The binder, an antibody Fv, covers a patch of strands and loops on the Ig-like V-type domain of rat cell adhesion molecule CEACAM3. On this surface, aliphatic and aromatic side chains lie beside positively charged arginines.

Target sequence: LLTIDPVPRHAAKGESVLLQVRNLPEDLRMFIWFKSVYTSQIFKIAEYSRAINYVFRGPAHSGRETVYTNGSLLLQDATEKDTGLYTLQIIYRNFKIETAHVQVSVHT

Starting binder: VH: QVQLVQSGAEVKKPGASVKVSCKAFGYTFTEYTIHWVRQAPGQGLEWVGWILMPKGLTNYAQKFQGRVTMTRDTSISTAYMELSRLRSDDTAVYYCARFDLLFEASDIWGQGTMVTVSS VL: DIQMTQSPSSVSASVGDRVTIACRASESVYDDLNWYQQRPGKAPQLLIYAASYLESGVPSRFSGSGSGTDFTLTINSLQPEDFATYYCQQSDSGPYTFGGGTKLEIK

Here is the predicted structure of the unmutated complex.
């Protein structure tokens, strides 16, 4: 089963947070990270295309995020503004959509 | 309106090079790849390669490796294909096409550029 | 490289006929198979992506089916504007090769 765990679960200001993905489906076309529970384009951090094996940055990319092809997202130099729910959207070969959410918690 | 507009027809001698341009309108150029496809007179479609807009990474059909160079200028939303050491069998219409990464298909095509190689 | 074989290379048909065009891949391309229509003197246009999904604006008389190595394009009740050349293309792995084309001519 797909899982996402924040590492650490509670981060101090200036720490890195890894949104660690396990069991990313192999039959995906694309996955997309959003800085929101909403999947509007303005919240897109990055998207991965399996066809060309490449991660595109989205409008919400701050320059502090690294997205890996296993689905994981690293956020460096976290601030309290980064606190909130993040969404991973997976689009399968048959265009079925799966979403998963993860909480990022950053304290002063 | 989403469209791709290519440079005009070219006539070249064997051994020369040609550079075809493909300017994008109406969409965010850096979110797609551009594929190049050619068609010799009376013949089928032949995939030449693709170029990734943000990084300029390319993938070429083996037949063209060493003779084709694909580039882009993201400041003017333009892709280029240069083919060197031209031969008479390079005579073809050269198309650029936007490749939709979600659908994995070429959904918007340029009008084509005729390249004629003759002595 | 994945080779794409189309059959037949040409077909003659009348308005109102049903036509089926086949495309075979030399190895599995899963459902990453596209169909394009090319009218004489024009650029190709996308008809079908992912084996069976119609591109926006494509009439429902067009349908695609298949997976793996064997694919078909079906045109029901041919219209005058359907007389064109049809190409399949695999988009599973580069090079993204095309079939040889099928020319559909009026009988």
């Amino acid at each position: 089963l797909l899982t996402i765990d924040p590492v650490p679960r509670h981060a101090a200001k200036g720490e890195s947070v890894l949104l660690q993905v396990r069991n990313l489906p192999e039959d995906l076309r694309m996955f997309i990270w959003f800085k929101s529970v909403y999947t509007s384009q303005i919240f897109k951090i990055a998207e991965y295309s399996r066809a060309i094996n490449y991660v595109f940055r989205g409008p919400a990319h701050s320059g502090r995020e690294t997205v890996y092809t296993n689905g994981s997202l690293l956020l460096q130099d976290a601030t309290e503004k980064d606190t909130g729910l993040y969404t991973l959207q997976i689009i399968y070969r048959n265009f079925k959509i799966e979403t998963a959410h993860v909480q990022v918690s950053v304290h002063t | 309106q989403v469209q791709l507009v290519q440079s005009g027809a070219e006539v070249k001698k064997p051994g020369a090079s040609v550079k075809v341009s493909c300017k994008a309108f109406g969409y965010t150029f850096t979110e797609y790849t551009i594929h190049w496809v050619r068609q010799a007179p009376g013949q089928g479609l032949e995939w030449v390669g693709w170029i990734l807009m943000p990084k300029g990474l390319t993938n070429y059909a083996q037949k063209f490796q060493g003779r084709v160079t694909m580039t882009r200028d993201t400041s003017i939303s333009t892709a280029y294909m240069e083919l060197s050491r031209l031969r008479s069998d390079d005579t073809a219409v050269y198309y650029c096409a936007r490749f939709d990464l979600l659908f994995e298909a070429s959904d918007i095509w340029g009008q084509g550029t005729m390249v004629t190689v003759s002595s | 490289d994945i080779q794409m074989t189309q059959s037949p290379s040409s077909v003659s048909a009348s308005v109102g006929d049903r036509v089926t065009i086949a495309c075979r891949a030399s190895e599995s391309v899963y459902d990453d198979l596209n169909w394009y229509q090319q009218r004489p003197g024009k650029a190709p246009q996308l008809l079908i992506y992912a084996a069976s999904y119609l591109e926006s604006g494509v009439p429902s008389r067009f349908s695609g089916s298949g997976s793996g190595t064997d694919f078909t394009l079906t045109i029901n009740s041919l219209q005058p504007e359907d007389f064109a050349t049809y190409y399949c293309q695999q988009s599973d792995s580069g090079p993204y090769t095309f079939g040889g084309g099928t020319k559909l001519e009026i009988k």

All structures and changes in binding described here are computed predictions, and none has been checked by experiment. Residues are numbered sequentially along each chain, without an antibody numbering scheme, and the binder's are marked heavy or light. Each variant is compared with the parent, the best design so far.

At the start, heavy CDR-H2 lies over target Ile52, Tyr54 and Phe56. CDR-H3 reaches target Arg29, Met30, Ile91 and Phe95, while the light chain meets target Arg29 and the stretch from Arg93 to Phe95.

Heavy F103Y, in CDR-H3, scores level with the parent. Both rings rest against target Phe95, and the added hydroxyl finds no evident partner. Heavy Phe103 stays.

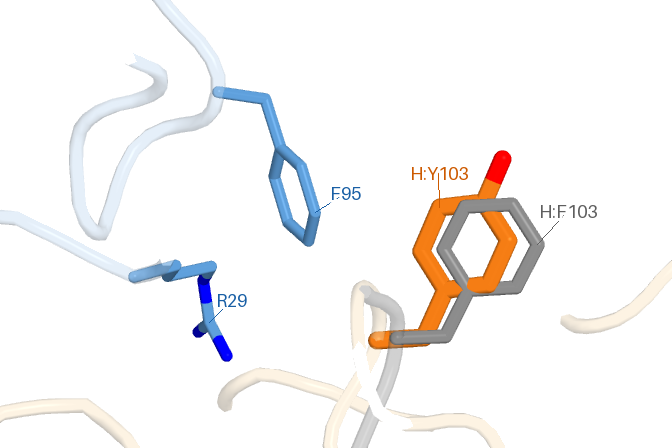
Heavy F103Y is shown near target Arg29 and Phe95, with the old side chain gray, the new one orange and target residues blue. The close-ups each come from a single predicted structure, whose polar contacts are dashed; only those that persist from model to model count as bonds in the text.

Heavy F103S with heavy E104D gives a poorer predicted binder. In the parent, heavy Phe103 touches target Phe95, while heavy Glu104 forms a salt bridge with target Arg29 and contacts Ala51. Serine removes the ring and aspartate shortens the acid's reach. Either could matter, but the variant cannot be placed reliably on the target, so its contacts are unknown.

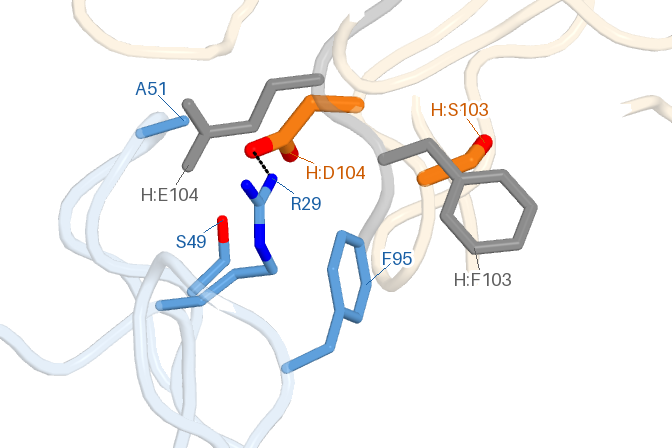
Heavy E104D and F103S are shown with target Arg29, Ser49, Ala51 and Phe95.

Light Y30K, in CDR-L1, scores above the parent and is carried forward. The tyrosine lay against target Arg93, which the lysine only grazes. Heavy Leu102 gains contact with target Arg29, but the salt bridges from light Asp32 to target Arg29 and from light Asp92 to target Arg93 disappear, as does the hydrogen bond from light Tyr96 to the backbone of target Ala51. These contacts do not readily explain the gain.

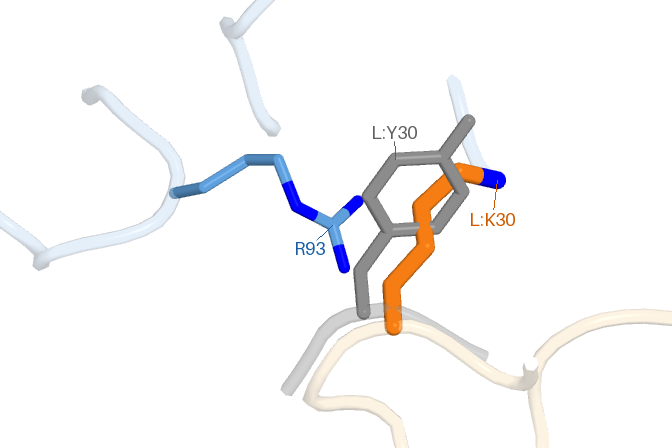
Light Y30K is shown beside target Arg93.

Combining heavy E104R with light D31N produces a far better predicted binder, which becomes the parent. Heavy Arg104 still touches target Ala51, but puts a positive charge near target Arg29 where there was a salt bridge. Light Asn31 exchanges the aspartate's salt bridges with target Arg29 and Arg93 for hydrogen bonds and lies against Arg93. Light Asp32 regains its bridge to target Arg29, and light Lys30 now sits near the like charge of target Arg93.

A neutral amide can accept hydrogen bonds from arginine and costs less to remove from water than a carboxylate, which may help here. The two edits arrive together, however, so neither can be given the credit.

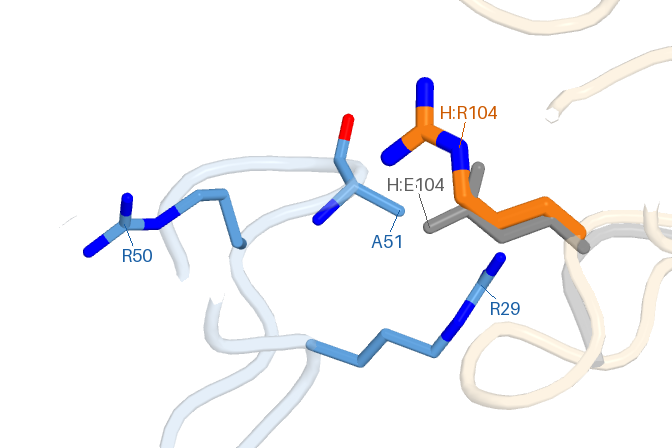
Heavy E104R is shown with target Arg29, Arg50 and Ala51.

The variant carrying heavy W50P and light N31D scores far below the parent. Heavy Trp50, in CDR-H2, lay against target Ile52; proline makes no lasting contact, and heavy Thr33 loses Ile52 as well. Light Asp31 recovers its salt bridges, while light Lys30 no longer rests on target Arg93. Uncovering a hydrophobic side chain is a plausible cost, although the returning acid may share the blame.

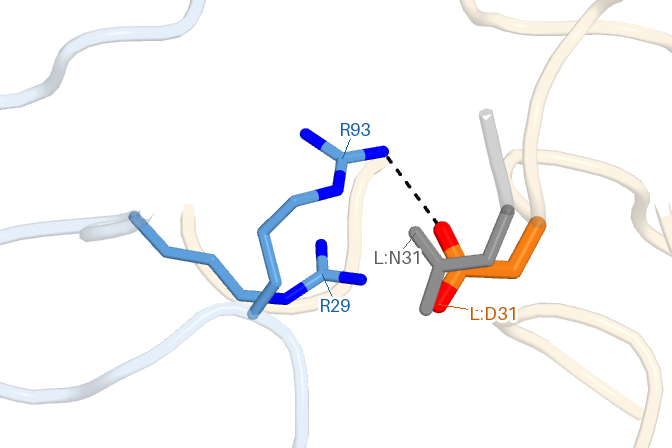
Light N31D is shown with target Arg29 and Arg93.

Heavy L102Q with heavy R104Y is a much poorer predicted binder. Heavy Leu102 fits against target Arg29, Met30, Ile91 and Phe95 and makes a backbone hydrogen bond to Arg29. Glutamine keeps only Met30 and Ile91. Heavy Tyr104 contacts target Arg29 and Ala51 and bonds to the latter's backbone, and light Asp92 regains its salt bridge, but these additions do not compensate. A polar amide probably suits this largely nonpolar spot less well than leucine, though its effect is not isolated.

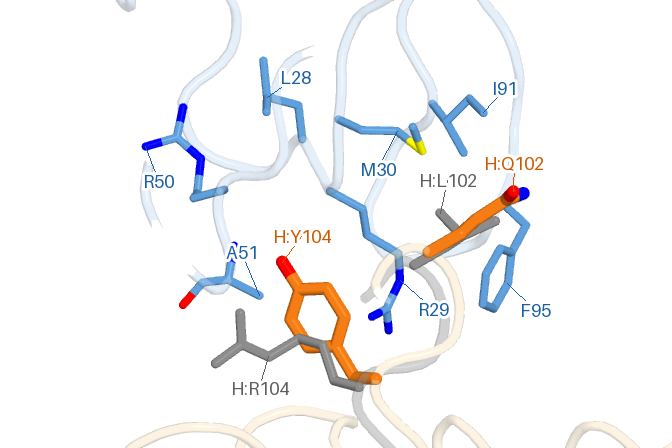
Heavy L102Q and R104Y are shown among target Leu28, Arg29, Met30, Arg50, Ala51, Ile91 and Phe95.

Together, heavy K55R and heavy R104E score below the parent. In CDR-H2, arginine lies on target Tyr54 as lysine did. Heavy Glu104 restores the salt bridge to target Arg29, but heavy Leu102 loses its backbone hydrogen bond to that residue, and light Asn31 shifts its bond with target Arg93 to the backbone. Pairing opposite charges may be worth less here than preserving the neighbouring hydrogen bonds, although heavy K55R could also contribute.

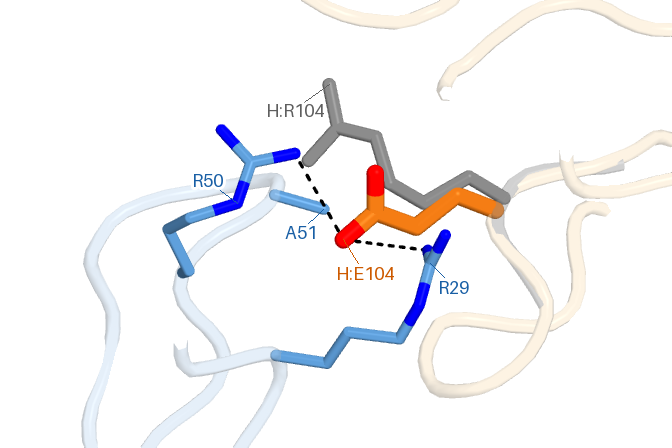
Heavy R104E is shown with target Arg29, Arg50 and Ala51.

Heavy F103Y, now made in the current parent, leaves predicted binding essentially unchanged. Either ring again meets target Phe95, so the position appears indifferent to the hydroxyl in both backgrounds. The parent keeps phenylalanine.

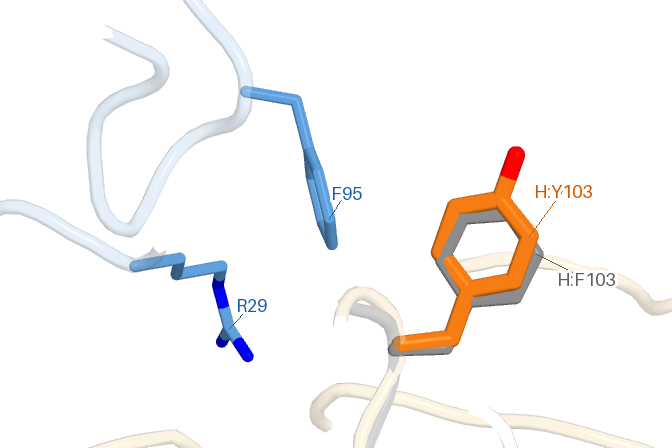
Heavy F103Y is shown with target Arg29 and Phe95.

With heavy K55Y and heavy L101H, the design scores far below the parent. Heavy Tyr55 keeps the contact with target Tyr54, and heavy His101, in CDR-H3, touches target Ser49, Ile52 and Phe56 as leucine did. Light Tyr96 even recovers its bond to the backbone of target Ala51. The contacts alone do not account for the drop. A polar imidazole may be a poor partner for this hydrophobic patch, or the bulky tyrosine may fit badly.

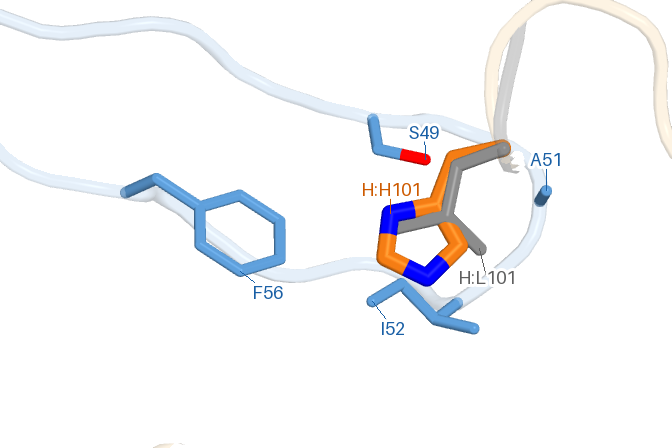
Heavy L101H is shown with target Ser49, Ala51, Ile52 and Phe56.

The reversal light K30Y makes a poorer predicted binder. Tyrosine stays against target Arg93 and removes the like charge, and the light Asp92 salt bridge and light Tyr96 hydrogen bond return. Light Asn31, however, stops packing against target Arg93 and bonds only to its backbone. Lysine may let its neighbour sit better, but that cannot be the whole reason, since it was also preferred before light Asn31 was present.

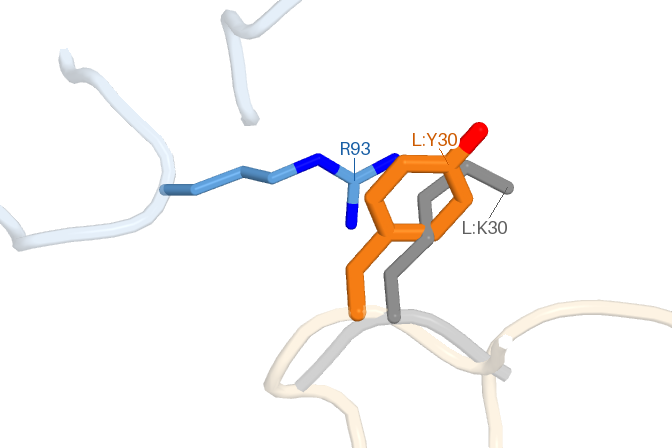
Light K30Y is shown beside target Arg93.

Heavy E31V with heavy K55I scores about the same as the parent and is not kept. In CDR-H1, the glutamate only brushed target Phe56, whereas valine settles against Phe56 and Glu47. Heavy Ile55 maintains contact with target Tyr54, but heavy Pro54 loses target Tyr54 and Phe56. The gains and losses may simply cancel.

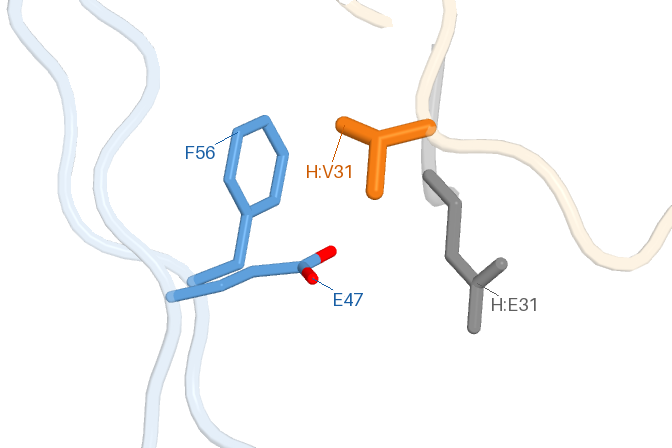
Heavy E31V is shown with target Glu47 and Phe56.

Pairing heavy M53P with light G94T yields a better predicted binder, and both edits pass into the parent. Neither position, in CDR-H2 and CDR-L3 respectively, holds a steady contact before or after, and heavy Pro54 loses its contact with target Tyr54. Any benefit is presumably indirect. Proline restricts the backbone and threonine is less flexible than glycine, so either might steady a loop.

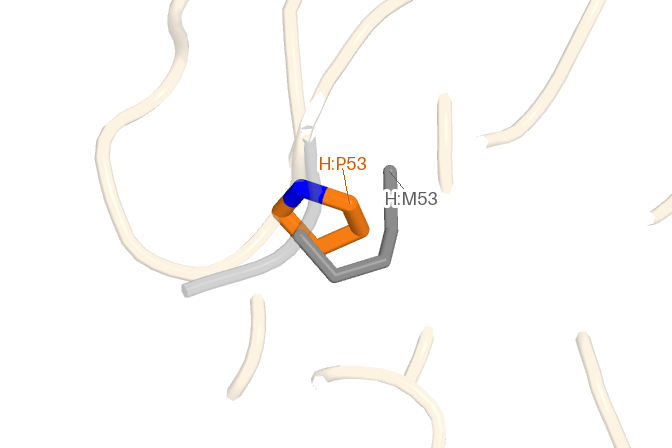
Heavy M53P is shown, with no target residue close enough to be drawn.

Heavy E31L plus heavy L102D scores far below this parent. Heavy Leu31 skims target Phe56 just as glutamate did. Heavy Asp102 retains the backbone hydrogen bond to target Arg29 and the contact with Met30, but no longer packs against Arg29, Ile91 or Phe95. The short, charged side chain is the likelier cause, in line with the earlier glutamine variant, though both had a companion edit.

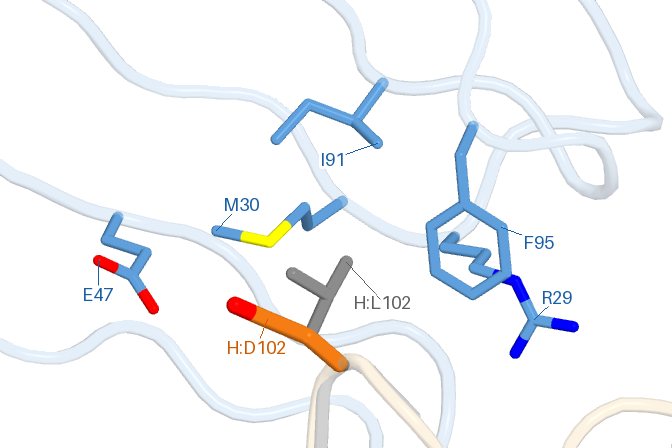
Heavy L102D is shown with target Arg29, Met30, Glu47, Ile91 and Phe95.

Heavy R104M and heavy S106L together give a poorer predicted binder. Methionine keeps the contact with target Ala51 and removes the like charge near Arg29, while heavy position 106 has no steady contact either way. Heavy Leu102 loses its backbone hydrogen bond to target Arg29, as in every variant that replaces heavy Arg104. The arginine may therefore support the shape of CDR-H3, although heavy Leu106 could itself disturb that loop.

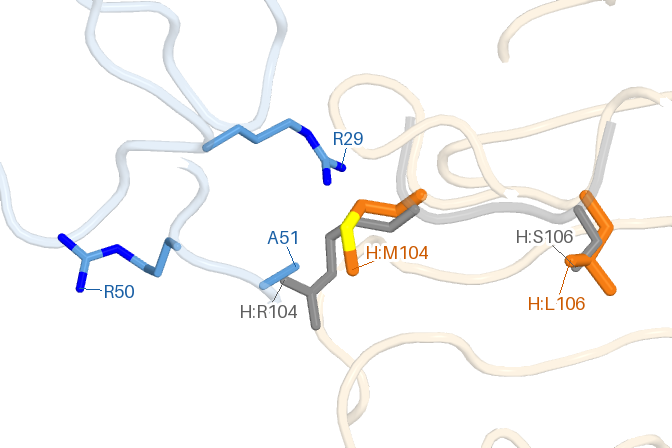
Heavy R104M and S106L are shown with target Arg29, Arg50 and Ala51.

Heavy L52I, in CDR-H2, scores below the parent. Both isomers touch target Ile52, Tyr54 and Phe56, so the contacts offer no explanation. Isoleucine branches closer to the backbone, which suggests that shape matters here as well as hydrophobicity.

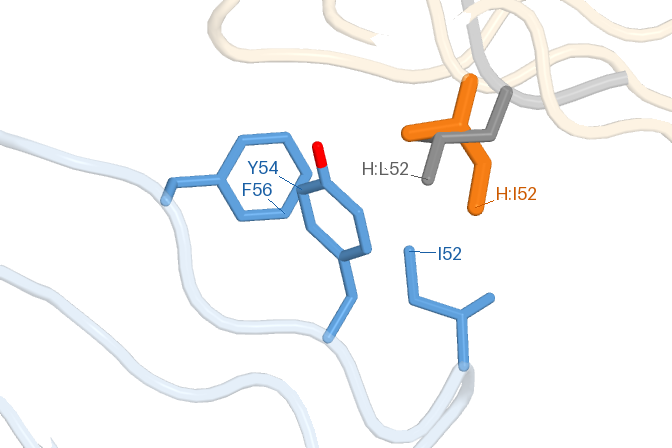
Heavy L52I is shown with target Ile52, Tyr54 and Phe56.

The best design of the series carries heavy M53P and E104R with light Y30K, D31N and G94T. It is a far better predicted binder than the start, and its interface is modelled with confidence.

Final binder: VH: QVQLVQSGAEVKKPGASVKVSCKAFGYTFTEYTIHWVRQAPGQGLEWVGWILPPKGLTNYAQKFQGRVTMTRDTSISTAYMELSRLRSDDTAVYYCARFDLLFRASDIWGQGTMVTVSS VL: DIQMTQSPSSVSASVGDRVTIACRASESVKNDLNWYQQRPGKAPQLLIYAASYLESGVPSRFSGSGSGTDFTLTINSLQPEDFATYYCQQSDSTPYTFGGGTKLEIK

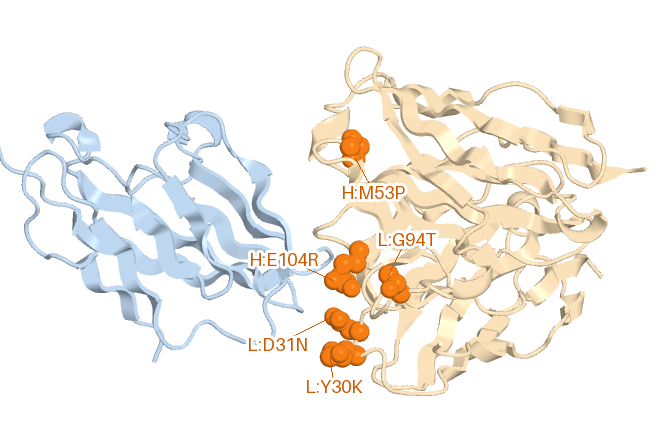
The whole final complex is shown with the target pale blue, the binder pale orange and the side chains that differ from the start as orange spheres.

Against this target, the predictions favor nonpolar cover for two patches. Heavy Trp50, Leu52 and Leu101 cover the area around target Ile52 and Phe56, with leucine preferred to isoleucine at heavy 52. Heavy Leu102 covers target Met30, Ile91 and Phe95, and either phenylalanine or tyrosine serves at heavy 103. Light Tyr49, Ala50 and Tyr53 also meet target Phe95 but are untested.

Around target Arg29 and Arg93, the favored combination is light Lys30, Asn31 and Asp32 with heavy Arg104, of which only the lysine is tested alone. Away from direct contact, heavy Pro53 and light Thr94 are favored as a pair. On the evidence of paired edits, the predictions argue against polar or charged side chains at heavy 101 and 102, against proline at heavy 50, and against adding acids merely because the target presents arginines.